# Tuning a minibinder against a response regulator receiver protein

The target, a response regulator receiver protein from Catenovulum agarivorans (possibly just one domain): MFKNNGVVVNKIIFVEDNDIDFWSVERIYNKSGMAKKYNIYRFTSAEECIEYMENLSVNTPIGKELFFIDLNLPSMSGHKLIERLRKIGNASTILVALSSSTHNTDIEKSYQAGANAYIVKHEKYDEFAEALLTTTKFWMEVALYA

The starting binder, 90 residues long: SEEQEAELDDLFKRFMKVFKKLGLDENGPVGKAGKKVKASKGRDQKDLNDLANALKNNLDEEDEDASKLMDLFDDIAFLRRKMKEEEEAQ

Computed backbone of the complex, before any changes:
């Protein structure tokens, strides 16, 4: 088995159906330089993300995987997706809920589903960018995985 | 809310200021798409998507004024989404 020598492939995965929101994410990561360090992936549906996770059982991951799950998805709620991914993944699978809601019930529901964190899509681009980059640095560069 | 509507109007004004500073053609792709978004006050998702595509396809993010125009577009889209979600949560 040939490895990509000296490179740990770290993935940041967004489940986001809104093209504008994902373009904003791309701009944030590009302007910060994080796009040079991490592979940024997008699924536009919960079903695509579930299929990806189910296929990982066939291959050993070689890096960290950080998921940002938009709670407002067209066919399956983000809460239900988080629940499904927690059952497929393992304890070290990092699932971050992404939502414009600050209602306590939405936050509690996300953690009950198995989210590791919940961050707000702020109504201001700079505040969203700060939240996204801070969260990314924590999970990809600071937090240790078992 | 009336405060969010005023903020939205301010964002459109700031967007147009940067648009003019860039010297972009009002009848070009960005100008035409921008007029549609302003006319609908960002309520039409297709208009927002069209403006996003026009910005992405016609401007270079490495130009600081182009980047600022894109940031202002994001602020408009984010505020409009928040306003819509608050209306539906009533």
């Amino acid at each position: 088995m040939f490895k990509n020598n000296g490179v740990v492939v770290n993935k940041i995965i967004f489940v986001e159906d809104n093209d504008i929101d994902f373009w904003s994410v791309e701009r944030i990561y590009n302007k910060s330089g994080m796009a040079k360090k991490y592979n940024i992936y997008r699924f536009t549906s919960a079903e695509e993300c579930i299929e990806y996770m189910e296929n990982l059982s066939v291959n050993t991951p070689i890096g960290k995987e950080l998921f940002f799950i938009d709670l407002n998805l067209p066919s399956m709620s983000g809460h239900k997706l988080i629940e499904r991914l927690r059952k497929i993944g393992n304890a070290s699978t990092i699932l971050v809920a992404l939502s414009s809601s600050t209602h306590n019930t939405d936050i509690e529901k996300s953690y009950q589903a198995g989210a590791n964190a919940y961050i707000v899509k702020h109504e201001k681009y700079d505040e969203f960018a700060e939240a996204l980059l801070t969260t990314t640095k924590f999970w990809m560069e600071v937090a240790l995985y078992a | 809310s009336e405060e969010q509507e005023a903020e939205l109007d301010d964002l459109f004004k700031r967007f147009m200021k940067v648009f003019k500073k860039l010297g972009l053609d009002e009848n070009g792709p960005v100008g035409k798409a921008g007029k549609k978004v302003k006319a609908s006050k960002g309520r039409d998702q297709k208009d927002l998507n069209d403006l996003a595509n026009a910005l992405k396809n016609n401007l270079d993010e490495e130009d600081e004024d182009a980047s600022k125009l894109m940031d202002l577009f994001d602020d408009i889209a984010f505020l409009r989404r928040k306003m819509k979600e608050e209306e539906e949560a009533q």

The target's site centers on a helix carrying I20, W23 and S24, with acidic D19, D21 and E26 and basic R27 and K31. Helical Y125 and loop residues N18, S100 and K121 to K124 complete it. The binder faces it with helices 3 and 4 and the loop between them.

All structures and binding effects here are computed, not measured in a laboratory. Each candidate adds mutations to the template, the best binder so far, and is compared with it.

## Candidate 1

Q: What do N49D in helix 3 and M70A and F78M in helix 4 do together?

A: The candidate is predicted to bind far more weakly. The binder's M70 rests against target W23 and R27, which alanine hardly reaches. M78 keeps phenylalanine's contacts with target E123 and F128 but loses S24 and Y125, while position 49 only grazes I20 either way. Lost packing probably outweighs a new salt bridge from binder E7 to target K124.

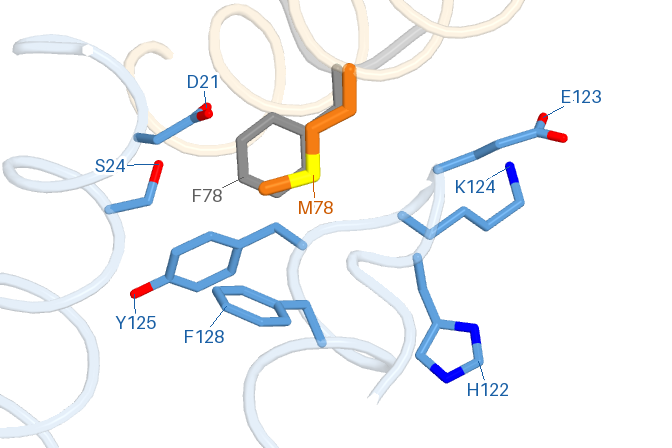
F78M near target S24, E123, Y125 and F128, with the old side chain gray, the new one orange and target residues blue. These views use one predicted model apiece and draw its polar contacts as dashes; only those that persist from model to model count as bonds in the text.

## Candidate 2

Q: How does helix 4 take F73V and D75L?

A: Computed binding drops sharply, and the complex cannot be placed reliably. The binder's F73 covers target I20 and W23, and D75 hydrogen-bonds to the backbone of target Y125. Valine has less reach and leucine's side chain cannot hydrogen-bond, so either could be responsible.

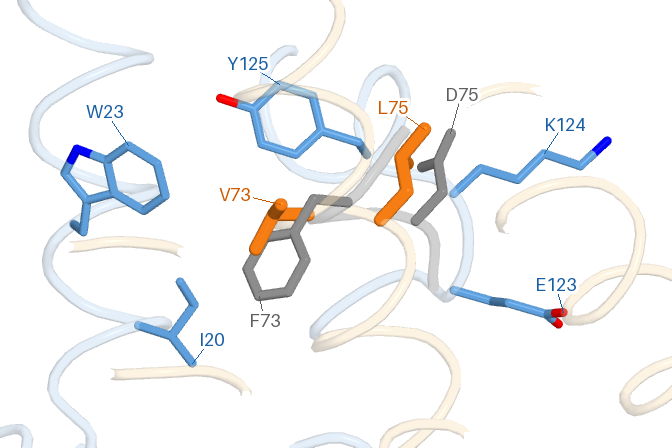
F73V and D75L with target I20, W23 and Y125.

## Candidate 3

Q: What about A52W in helix 3 with L79N in helix 4?

A: This pair ranks far lower, with no dependable binding geometry. The binder's A52 sits against target W23, where a second bulky ring may not fit. L79 only brushes target E123, but its replacement could matter too.

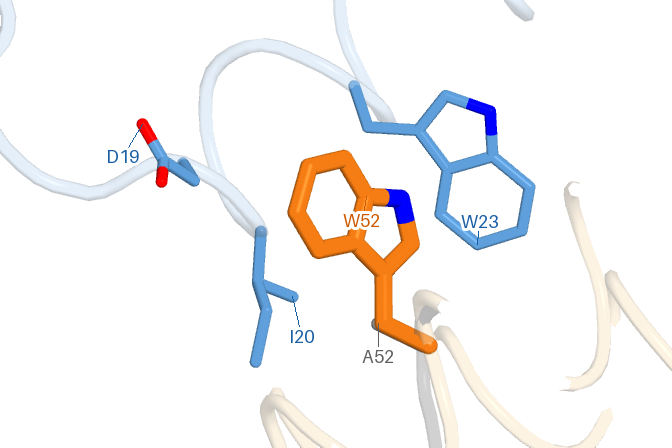
A52W beside target D19, I20 and W23.

## Candidate 4

Q: What happens with F73I and R81Y, both in helix 4?

A: The modelled interaction gets much weaker, and the binder's placement becomes uncertain. Isoleucine removes the ring lying against target I20 and W23, while tyrosine cannot reproduce R81's salt bridge with target D21. Both are plausible costs.

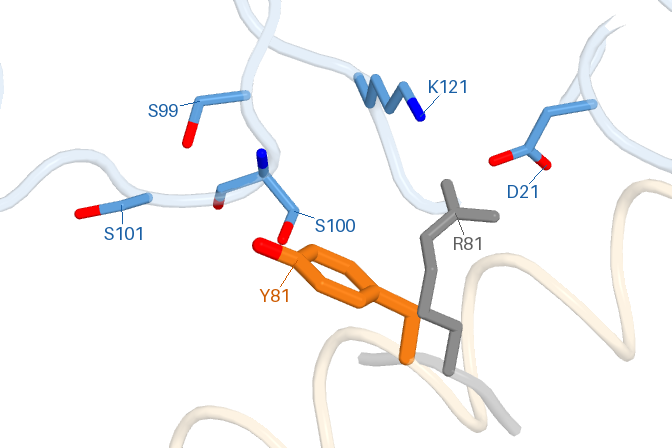
R81Y overlaid on the template's pose, near target D21, S100 and K121.

## Candidate 5

Q: How do L48M and N49A in helix 3 combine with E61D in the loop?

A: Computed binding goes down. Yet the binder's D61 keeps the salt bridge to target R27, M48 makes fuller contact with I20, and A49 still skims it. Elsewhere, binder D71 loses contact with target Y125 and R81 gains a hydrogen bond to S100. These shifts offer no clear explanation.

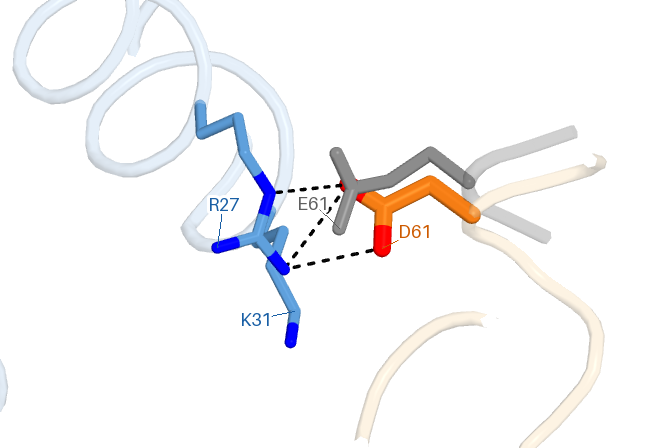
E61D facing target R27 and K31.

## Candidate 6

Q: What is the effect of S67Q and M70I in helix 4?

A: They are predicted to diminish binding greatly. The binder's Q67 still hydrogen-bonds to target R27 and K31, and I70 still meets W23 and R27. However, binder E61 loses its salt bridge to R27. The new shapes may disturb that arginine's surroundings, though the contacts hardly explain so large a drop.

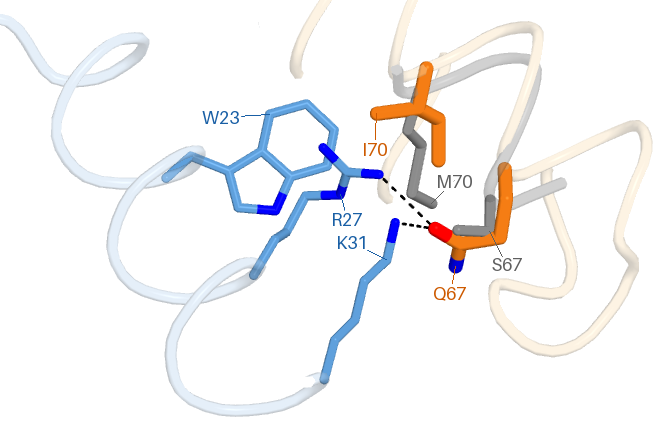
M70I and S67Q around target W23, R27 and K31.

## Candidate 7

Q: What does L55Y do alone in helix 3?

A: The candidate ranks far lower and finds no trustworthy docked position. The binder's L55 nestles against target W23. Tyrosine is longer, more rigid and polar at its tip, so it probably fits this space poorly.

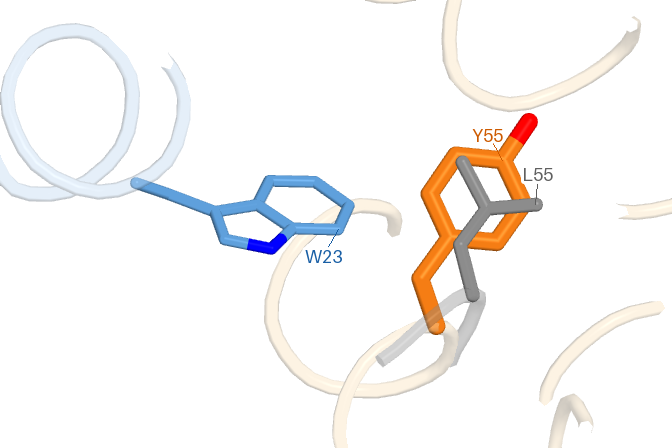
L55Y next to target W23.

## Candidate 8

Q: How do D75N and F78G in helix 4 fare?

A: The pair is predicted to bind more tightly and becomes the template. The binder's N75 keeps the hydrogen bond to target Y125's backbone while shedding a negative charge. G78 gives up the ring's contacts with target S24, Y125 and F128, and just grazes E123. Less charge or less crowding beside this acidic residue may help, but the effects cannot be separated.

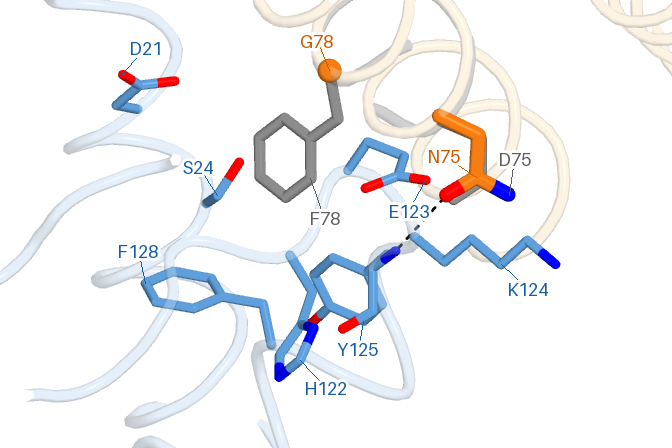
F78G and D75N with target S24, E123, Y125 and F128.

## Candidate 9

Q: What follows from G78D and E85L in helix 4?

A: Computed binding falls steeply, leaving the arrangement of the complex in doubt. Aspartate adds bulk and negative charge near target E123, a likely source of repulsion. The binder's E85 only lightly touches target S100 in this template, though leucine there may contribute.

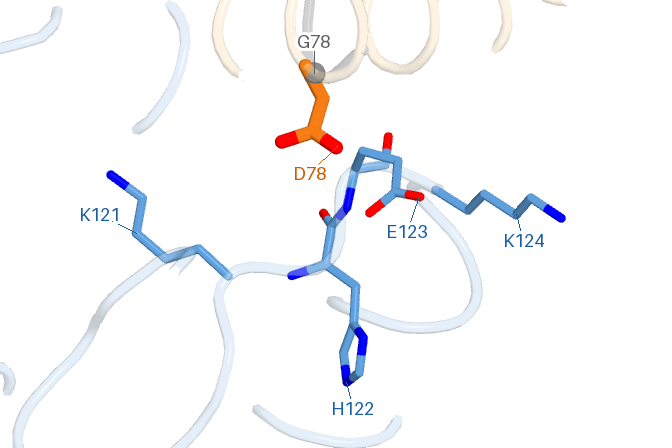
G78D overlaid on the template's pose, beside target K121 to K124.

## Candidate 10

Q: What if E61K reverses a charge in the loop?

A: The binder is predicted to bind much more weakly. Its E61 forms salt bridges with target R27 and K31, whereas lysine holds no lasting contact. This single mutation suggests that the basic patch favors an acidic partner.

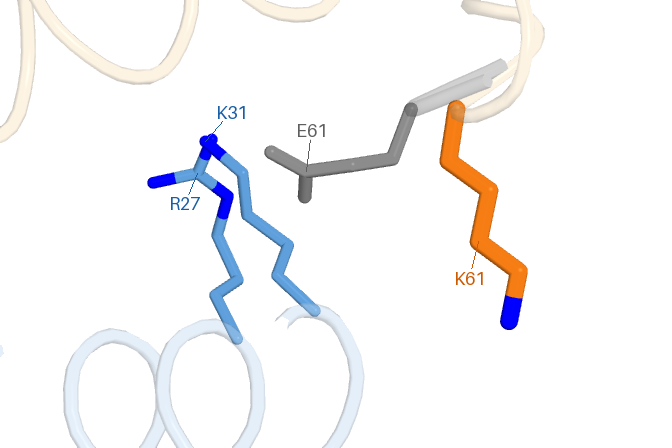
E61K with target R27 and K31.

## Candidate 11

Q: What comes of Q45E in helix 3 and D74I in helix 4?

A: The ranking is about the same, and the template stays. The binder's D74 hydrogen-bonds to target S24 and pairs with R27; isoleucine instead lies against W23 and S24, retaining Y125. Position 45 loses its faint contact with target I20, and binder E61 lets go of K31. Nonpolar packing may offset the lost polar bonds.

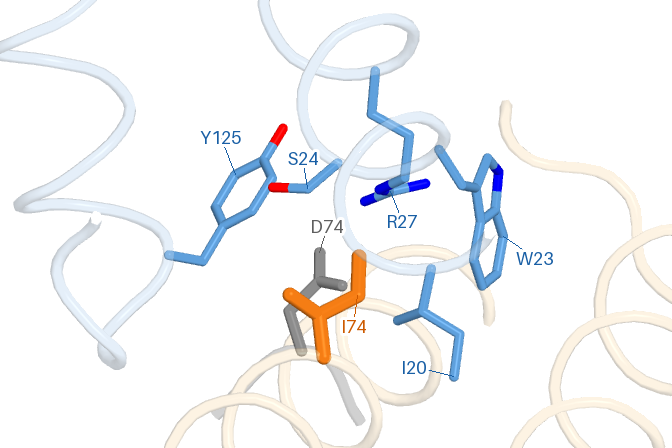
D74I among target W23, S24, R27 and Y125.

## Candidate 12

Q: And Q45H in helix 3 with E85T in helix 4?

A: Computed binding is essentially unchanged, so neither is kept. The binder's H45 brushes target N18 as well as I20, and T85 skims S100 as glutamate does. Both positions appear peripheral.

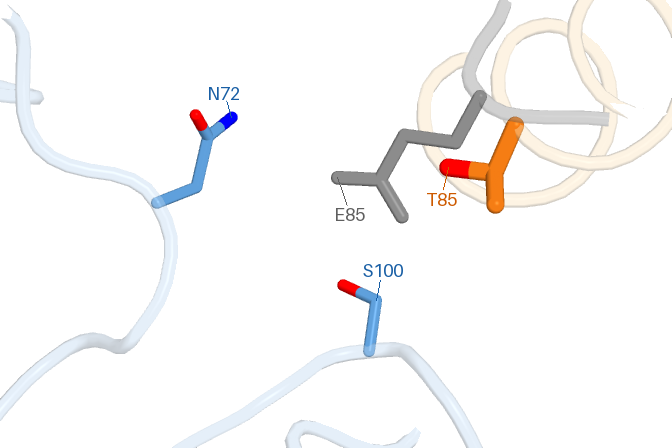
E85T near target N72 and S100.

## Candidate 13

Q: How do L79I and R81F play out in helix 4?

A: The modelled interaction gets far weaker. The binder's R81 forms a salt bridge with target D21 and hydrogen bonds with S100 and the K121 backbone. Phenylalanine keeps none of these. I79 makes fuller contact with target E123, but losing the arginine's network is the likelier cause.

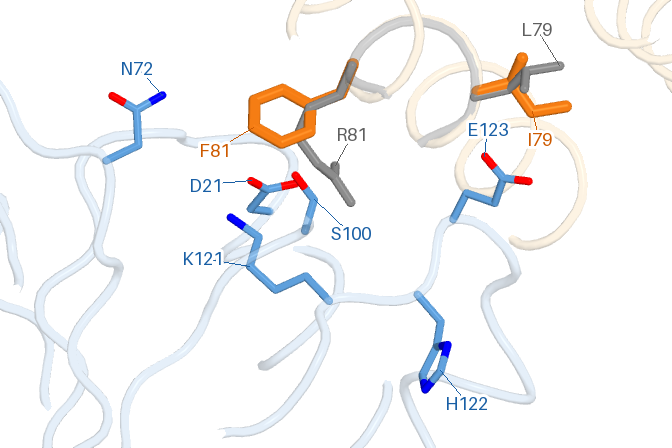
R81F and L79I with target D21, S100, K121 and E123.

## Candidate 14

Q: What does one methyl group, G78A, do in helix 4?

A: It is predicted to diminish binding. Alanine presses against target E123, which glycine scarcely meets. Although alanine usually suits helices better, this template seems to prefer open space here. More contact does not guarantee a better fit.

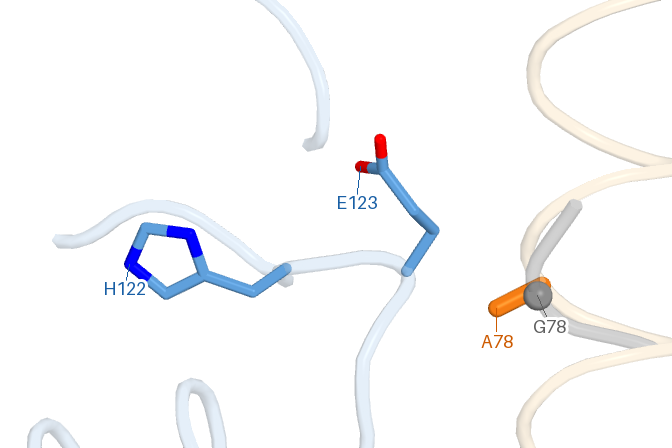
G78A beside target H122 and E123.

## Candidate 15

Q: Where do N75E and L79Y in helix 4 lead?

A: The candidate ranks lower. The binder's E75 leans on target K124 but loses the hydrogen bond to Y125's backbone, and binder D74 also loses touch with Y125. Y79's added contact with target E123 apparently does not compensate.

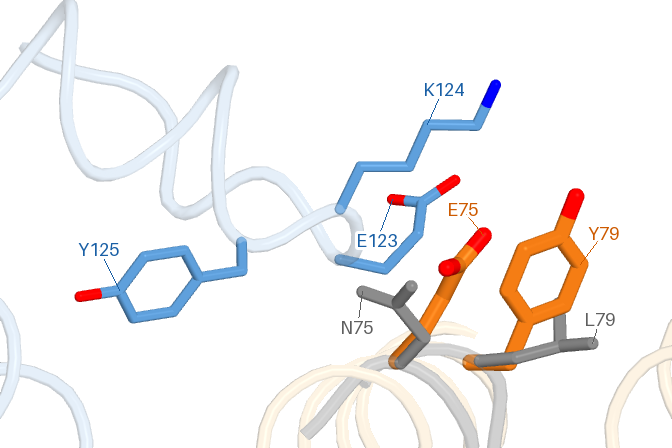
N75E and L79Y along target E123, K124 and Y125.

## Candidate 16

Q: What about pairing M70A with F73Y in helix 4?

A: Computed binding goes down a long way. The binder's Y73 still covers target I20 and W23, but A70 keeps only R27 and loses W23. Binder E61 also parts from target K31. Uncovering the tryptophan is a plausible cause, as in candidate 1, though the new hydroxyl may cost something too.

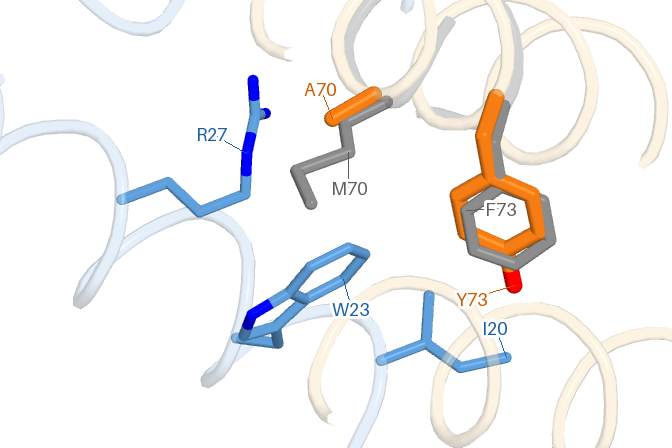
F73Y and M70A with target I20, W23 and R27.

## Candidate 17

Q: How does A52K fare in helix 3?

A: It is predicted to boost binding and joins the template. Alanine contacts only target W23, while lysine reaches I20 too, and binder N49 also settles against I20. Lysine's flexible hydrocarbon stem can probably follow this surface in a way that the rigid tryptophan of candidate 3 might not.

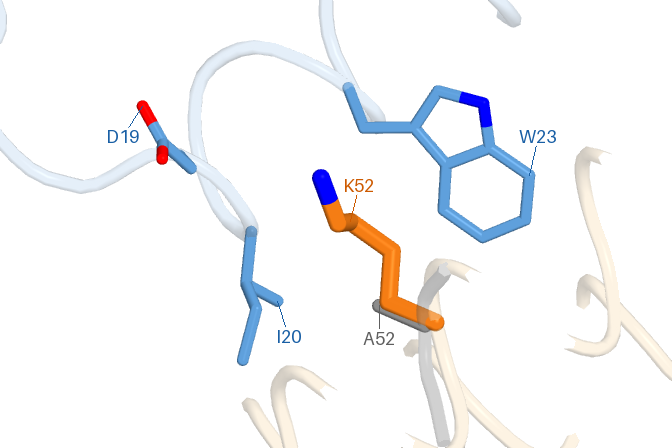
A52K alongside target D19, I20 and W23.

## Candidate 18

Q: What do D71T, D74L and A77Y do together in helix 4?

A: The modelled interaction gets stronger, and all three are kept. The binder's T71 trades salt bridges with target R27 and K31 for a hydrogen bond to R27, keeps Y125, and removes a negative charge near D126. L74 exchanges its polar bonds for packing across target W23, S24, R27 and Y125.

A77 only grazes target I20, whereas Y77 lies against I20 and D21 and hydrogen-bonds to N18 and D21. Binder R81 loses its bond to target S100. Better surface coverage may explain the gain, but no mutation can be credited alone.

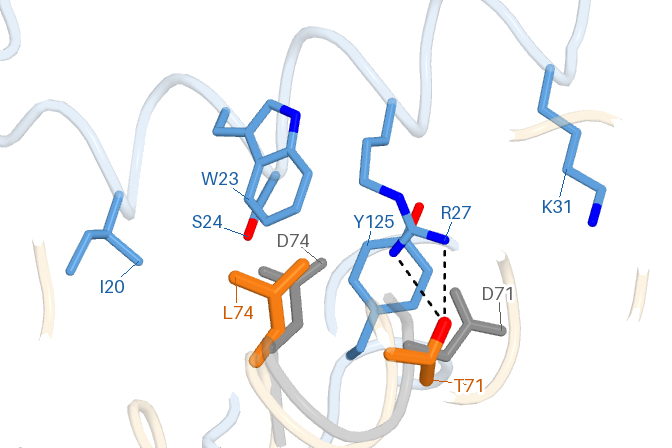
D74L and D71T among target W23, S24, R27, K31 and Y125.

## The resulting binder

Candidate 18 is the best overall, carrying A52K, D71T, D74L, D75N, A77Y and F78G. It ranks far above the start, and its interface is predicted with confidence.

Its sequence: SEEQEAELDDLFKRFMKVFKKLGLDENGPVGKAGKKVKASKGRDQKDLNDLKNALKNNLDEEDEDASKLMTLFLNIYGLRRKMKEEEEAQ

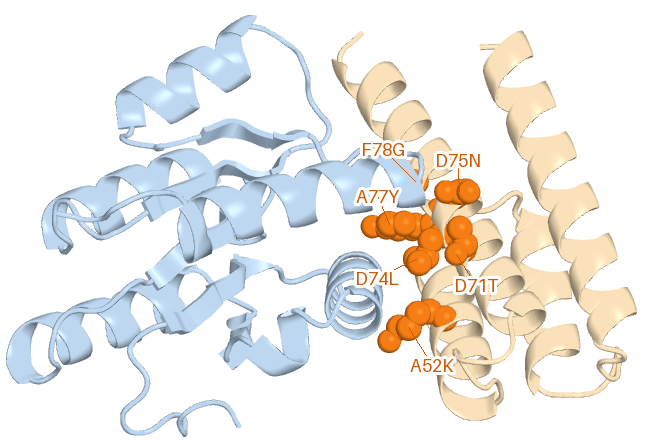
The final complex, with the target pale blue, the binder pale orange and mutated side chains as orange spheres.

## What this target wants

The predictions favor close nonpolar cover for target I20 and W23. Binder L55, M70, F73 and L74 provide it, along with the stems of K52 and K56, the latter also pairing with target E26. Tyrosine at 55 is disfavored, and every candidate that replaces M70 or F73 ranks far lower, though always with other mutations present.

Around that core, the predictions favor an acid at binder position 61 for target R27, arginine at 81 for D21, and asparagine at 75 for the Y125 backbone. Threonine at 71, leucine at 74 and tyrosine at 77 are favored as a set, so not every salt bridge needs preserving.

They argue against a positive charge at binder position 61, an aromatic ring in place of R81, and even a methyl added to G78 beside target E123. Binder positions 45 and 85, at the rim, appear more forgiving.